How does a small protein grip a surface that offers mostly short, nonpolar side chains and exposed backbone, with a few acidic groups to one side? That was the problem posed by this site on a nuclear transport factor 2 family protein from Herbiconiux.

Here is the target: MSNLPLVERFWAANATGDVDTLKAVLAPDVEWTVVGRTVPIAKTYHGQDEFFGELIATLIASFTPGTVQMTVTGMFEDLERSTVVTQVHERAESITGATFDNDIVTVMTIADGRIVASAEYMDLLEVSRSIPTPE

And here is the starting minibinder, 68 residues long: PLDPFFFQFVLSIAEDEDFKEFVEEFEEEVKDKDLDELDEEEREFLEELHEYIKEYRRRFRRRRRRRR

Computed backbone of the complex, before any changes:
């Protein structure tokens, strides 16, 4: 059974701010990783509370409302691993004055009809310029 | 058009029903506008919502530290 429709619903919900759908497609104990070692947001967020309360809150606070543009540019799956890879282009204007312009790949693992893990790969230099460290 | 995720996230974390209603009304007034079409008062309220999200994050981090 393909997992593409589930992940398509995730990205459609993300594009429209449908938080209820995001909560429904993510496992309550989802493990979301921003991959890397060189910026503060590059870590694993455990469960929906950390995902929304720490990662998403930081991202939304860092960008000027109305400037975020996100486009899914590709998606494919590995059925044996229950894995969906999504390619995304995202452009946004940061409150720091930098333009965030990034090509992002997510590798999502699905179990029991929900996204249980996501590893997000991106240009972290863009992150360092665009996402300020909390005071 | 302004980013609907921004407003929906604010509504998802807000607890005060009067504040939520005000945010919903504001969103309806500005949802079809581009950023450069907002007047000064509208831009100031967006900045207040931005600060609301930042304060939410600070409180979230303090609660996580206390619960360990």
């Amino acid at each position: 059974m393909s997992n593409l429709p589930l992940v398509e619903r995730f990205w459609a919900a993300n594009a429209t701010g449908d938080v209820d759908t995001l909560k429904a497609v993510l496992a309550p104990d989802v493990e979301w990783t921003v991959v890397g070692r060189t910026v503060p947001i590059a870590k694993t967020y455990h469960g929906q509370d950390e995902f929304f309360g720490e990662l998403i809150a930081t991202l939304i606070a860092s960008f000027t409302p109305g400037t975020v543009q996100m486009t899914v540019t590709g998606m494919f799956e590995d059925l044996e691993r229950s894995t969906v890879v999504t390619q995304v282009h995202e452009r946004a204007e940061s409150i720091t004055g930098a333009t965030f312009d990034n090509d992002i790949v997510t590798v999502m693992t699905i179990a029991d009809g929900r996204i249980v893990a996501s590893a997000e790969y991106m240009d972290l230099l863009e992150v360092s310029r665009s996402i300020p460290t909390p005071e | 058009p302004l980013d609907p995720f921004f407003f929906q996230f604010v509504l998802s974390i807000a607890e005060d029903e009067d504040f939520k209603e005000f945010v919903e009304e504001f969103e309806e007034e500005v949802k079809d506008k581009d950023l450069d079409e907002l007047d000064e008062e509208e831009r100031e309220f967006l900045e207040e919502l931005h600060e609301y999200i930042k304060e939410y994050r600070r409180r979230f981090r303090r609660r996580r530290r206390r619960r360990r």

The binder met the target mainly through its first and third helices. Every structure and outcome here was computed, with no experiment to confirm it. Each variant was compared with the baseline, the best design up to that point.

## Ile53→Val

All told, the Ile53→Val variant was predicted to bind more strongly. In the binder's third helix, isoleucine had rested against target Ala57 and Ala61. Valine, one carbon smaller, met target Ile60 instead, and binder Arg61 picked up target Pro134. The smaller side chain may have let the helix settle more comfortably. Valine went into the baseline.

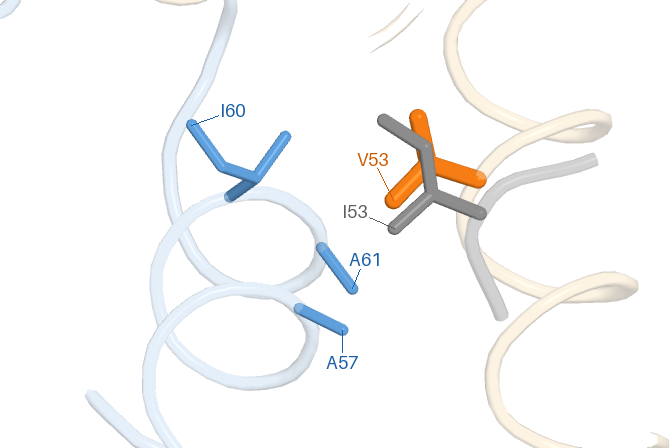
Ile53→Val, with the old side chain in gray, the new in orange, and target Ala57, Ile60 and Ala61 in blue. Each close-up shows one of several predicted models, with close polar atoms joined by dashes; the text counts only contacts that most of the models share.

## Lys54→Trp

Variant Lys54→Trp showed essentially no change in predicted affinity. This third-helix lysine had touched only target Ala61, while tryptophan also reached Thr58, Pro132 and Pro134. Packing shifted elsewhere too, and binder His50 lost its hydrogen bonds to the backbone of target Ile60 and Ala61. Gains and losses plausibly cancelled, and lysine stayed.

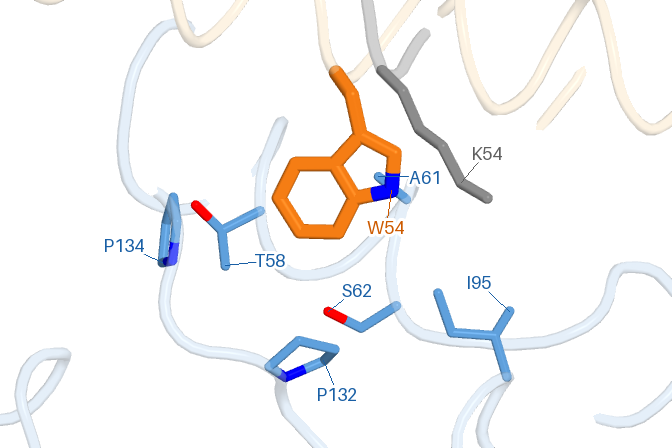
Lys54→Trp beside target Thr58, Ala61, Pro132 and Pro134.

## Arg57→Leu

Here's the takeaway for Arg57→Leu: predicted binding improved. Leucine kept the third helix against target Ala57 and Thr58, giving up arginine's hydrogen bond to Thr58 and its contact with Pro134. But notice that binder Arg61 then took over bonding to that threonine. A compact nonpolar residue probably suited this patch, with a neighbor handling the hydroxyl. The change was carried forward.

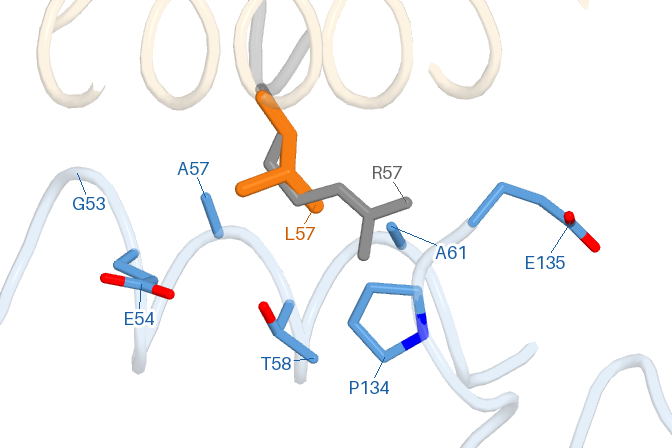
Arg57→Leu with target Ala57, Thr58 and Pro134.

## Phe9→Trp

With Phe9→Trp, computed affinity worsened. Both rings, projecting from the first helix, lay against target Ile56, Ala57 and Ile60. Around them, binder Phe5 gained target Ile60 and binder Val53 gained target Ala61, while binder Tyr56 lost target Ala57. The bulkier indole may have fitted awkwardly, though the contacts alone don't settle it. The baseline stood.

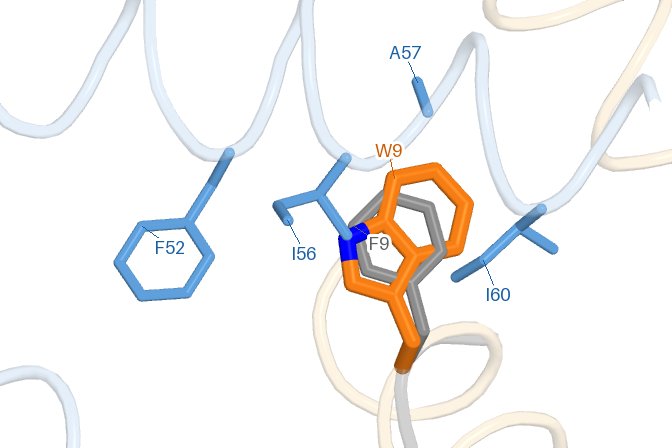
Phe9→Trp among target Phe52, Ile56, Ala57 and Ile60.

## Pro1→Gly

Overall, the Pro1→Gly variant was expected to bind no differently. Proline, at the binder's very tip, had no lasting contact with the target, and glycine only grazed target Gly66. Proline was kept.

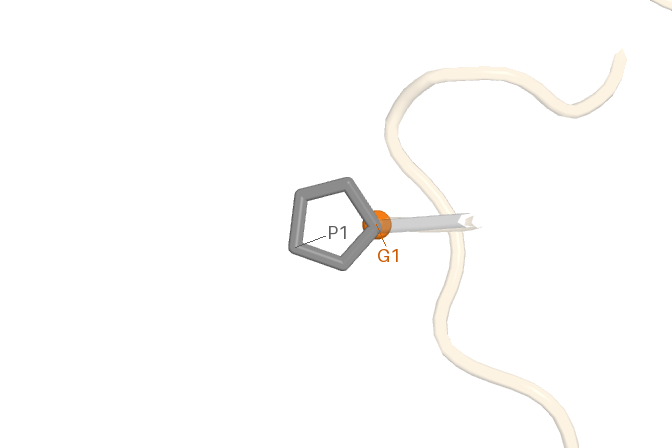
Pro1→Gly, with no target residue close enough to draw.

## Leu2→Met

Variant Leu2→Met, modelled against the target, gained affinity. Leucine, in the binder's opening loop, had merely brushed target Pro65 and Gly66, whereas methionine settled onto Gly66. Glycine leaves its backbone accessible, and a longer, more flexible side chain could presumably lie along it. Methionine joined the baseline.

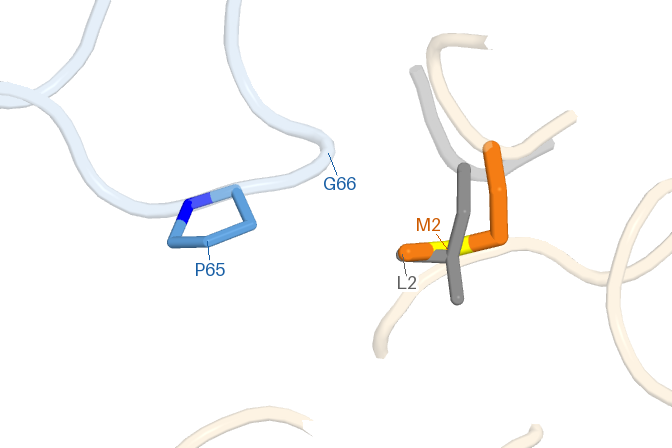
Leu2→Met next to target Pro65 and Gly66.

## Phe5→Asp

The takeaway for Phe5→Asp was that predicted binding deteriorated sharply. From the first helix, phenylalanine had covered target Asn14, Gly17, Leu22, Ile56 and Ile60. Aspartate made only glancing contacts, and a new hydrogen bond from binder Asp3 to the backbone of target Gly66 did not compensate. The likely cost was twofold: lost packing, and a charge facing a greasy patch. Phenylalanine remained.

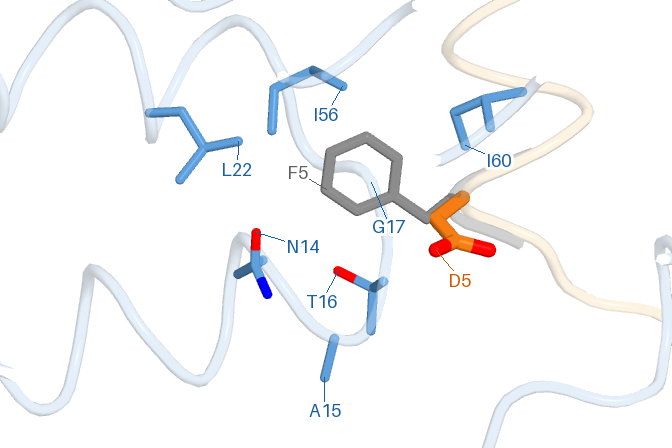
Phe5→Asp with target Asn14, Gly17, Leu22, Ile56 and Ile60.

## Leu35→Tyr

Next came Leu35→Tyr, and computed affinity worsened greatly. This binder loop residue had skimmed target Thr64, Pro65 and Thr67. Tyrosine pressed against Thr64, and binder Phe60 gained contact with target Glu50. Those contacts don't explain so large a loss. The change was dropped.

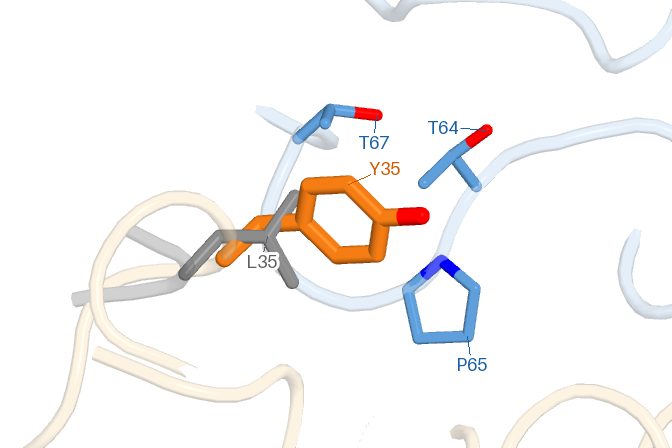
Leu35→Tyr near target Thr64, Pro65 and Thr67.

## Phe9→Tyr

All told, the Phe9→Tyr variant was predicted to bind more tightly. Tyrosine preserved the ring's packing against target Ile56, Ala57 and Ile60, and added a hydrogen bond to the backbone of target Phe52. Binder Tyr56 lost target Ala57, just as it had with tryptophan, so that loss didn't distinguish the two. The position seemed to reward a well-placed hydroxyl over a larger ring. Tyrosine entered the baseline.

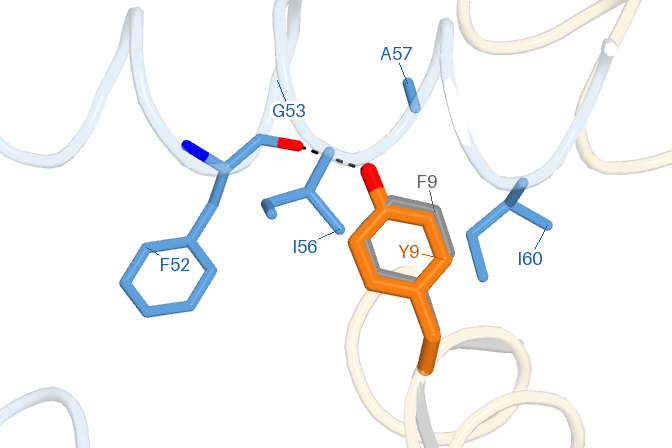
Phe9→Tyr among target Phe52, Ile56, Ala57 and Ile60.

## Gln8→Asn

Variant Gln8→Asn brought no real change in modelled affinity. The shorter amide kept this first-helix position against target Gly17 and added hydrogen bonds to the backbone of Thr16 and Gly17. Such bonds compete with water, which may be why they earned nothing here. Glutamine stayed.

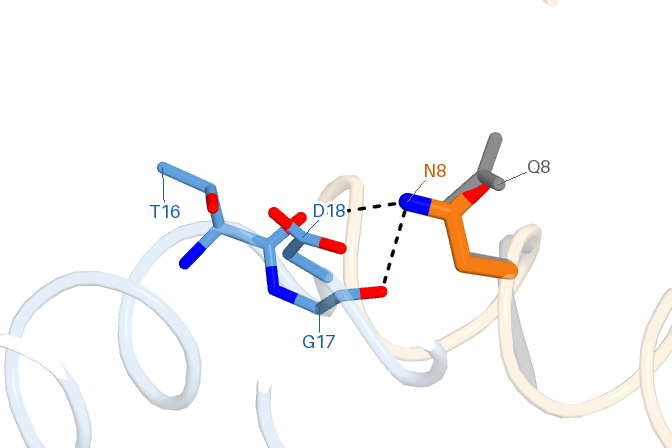
Gln8→Asn beside target Thr16, Gly17 and Asp18.

## Pro1→Gly, revisited

Here's the takeaway for Pro1→Gly on the newer baseline: predicted binding held steady. This time neither residue at the binder's tip made a consistent contact with the target, and proline again remained.

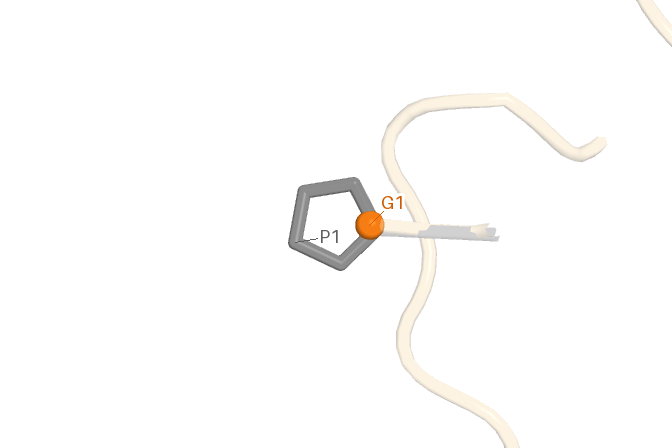
Pro1→Gly, with no target residue within drawing range.

## Asp36→Ser

With Asp36→Ser, computed affinity was maintained. The change removed a negative charge from a binder loop, but neither side chain engaged the target in any lasting way, so there was probably little at stake. The baseline was unchanged.

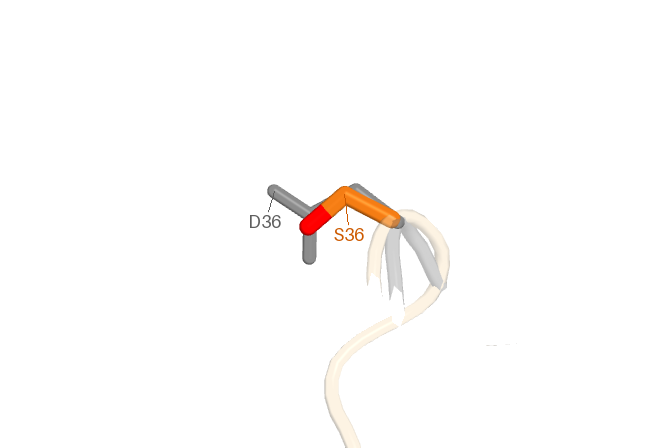
Asp36→Ser, with no target residue near enough to show.

## Leu35→Tyr, revisited

On the baseline that now carried Tyr9, the Leu35→Tyr variant was expected to bind more weakly. Again, light touches on target Thr64, Pro65 and Thr67 gave way to firmer contact with Thr64 alone. Perhaps leucine helped shape the binder's own loop, but the interface offered no clear reason. Leucine was retained.

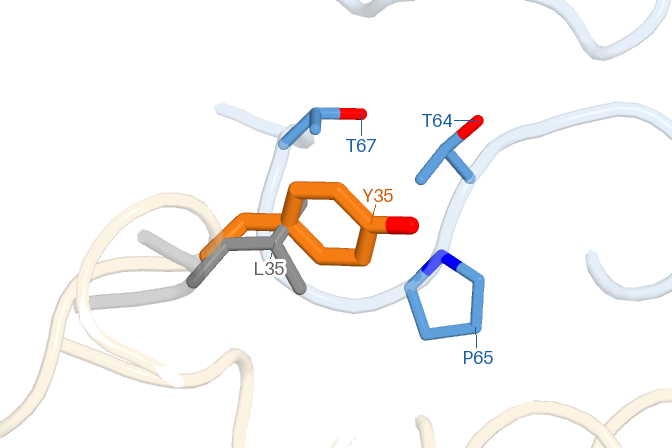
Leu35→Tyr alongside target Thr64, Pro65 and Thr67.

## Ser12→Glu

Variant Ser12→Glu left predicted affinity about where it was. Like serine, glutamate leaned from the first helix onto target Val19. It formed a salt bridge with target Lys23, but also came close to the negative charge of target Asp20. Attraction and repulsion may have balanced, and serine stayed.

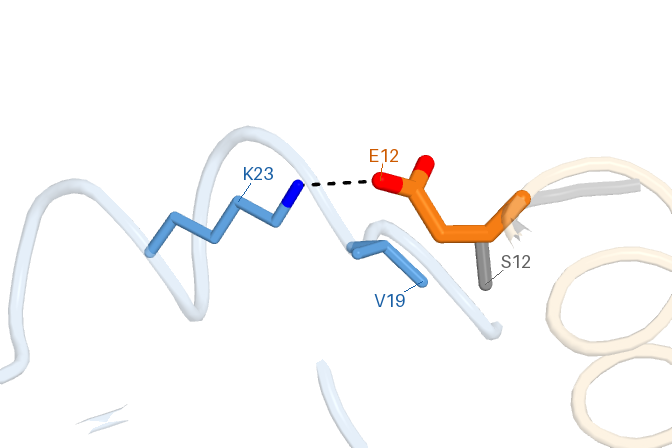
Ser12→Glu with target Val19 and Lys23.

## Phe60→Asn

The upshot of Phe60→Asn was that modelled binding held steady. This third-helix ring had spread across target Asp49, Glu50, Gly53 and Glu54. Asparagine traded all that for a hydrogen bond to the backbone of Gly53. On such an acidic, water-loving surface, a ring was apparently worth no more than a small polar group. The baseline kept phenylalanine.

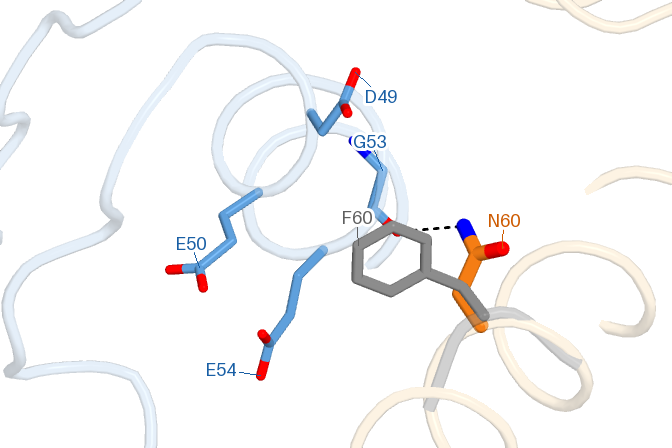
Phe60→Asn beside target Asp49, Glu50, Gly53 and Glu54.

## Val53→Thr

With Val53→Thr, computed affinity worsened. The two residues have nearly the same shape, and both sat in the third helix against target Ile60. Threonine, however, replaces a methyl with a hydroxyl, which likely paid a price for leaving water to face a hydrocarbon. Valine stayed.

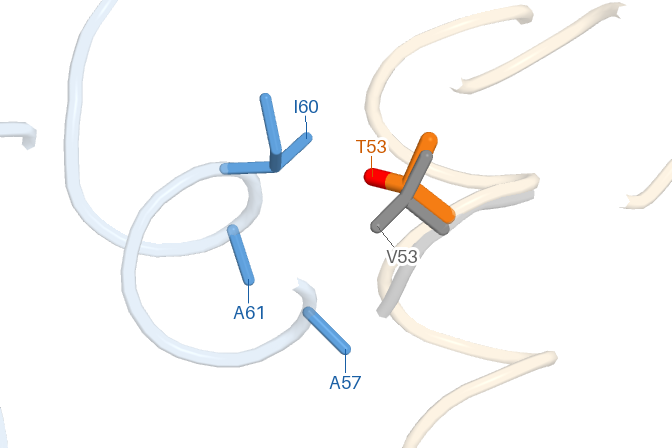
Val53→Thr with target Ala57, Ile60 and Ala61.

## What this target wants

The best design combined Leu2→Met, Phe9→Tyr, Ile53→Val and Arg57→Leu. It was predicted to bind far better than the starting design, and its interface was modelled with confidence.

Here is its sequence: PMDPFFFQYVLSIAEDEDFKEFVEEFEEEVKDKDLDELDEEEREFLEELHEYVKEYLRRFRRRRRRRR

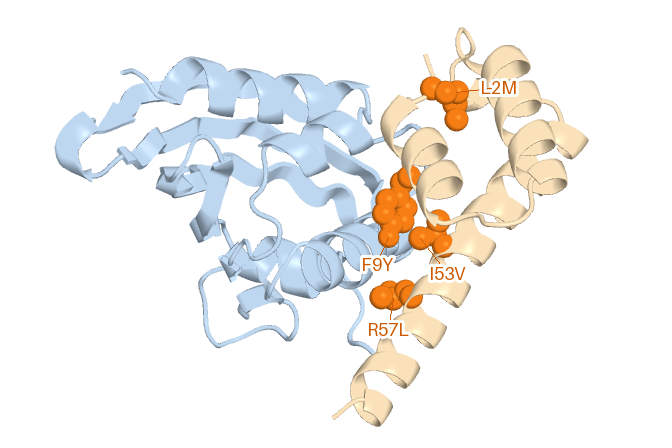
The final complex, with the target in pale blue, the binder in pale orange, and the side chains that differ from the start as orange spheres.

So what did the predictions favor? Above all, they favored well-fitted nonpolar cover for target Ile56, Ala57 and Ile60. In the binder's first helix, that meant phenylalanine at position 5 and tyrosine at 9, whose hydroxyl could reach the target's backbone. In the third helix, it meant a small nonpolar valine at 53 and leucine at 57. At the edge, a flexible methionine at binder position 2 suited target Gly66.

Binder Phe6 and Leu46 added packing, His50 and Arg61 supplied hydrogen bonds, and Arg64 paired with target Glu50, although none of these positions was itself varied.

The predictions argued against aspartate at binder position 5, tryptophan at 9, tyrosine at 35 and a polar threonine at 53. Extra contacts at positions 8, 12 and 54 brought no predicted benefit. What seemed to count at this site was matching each side chain's size and polarity to the surface beneath it.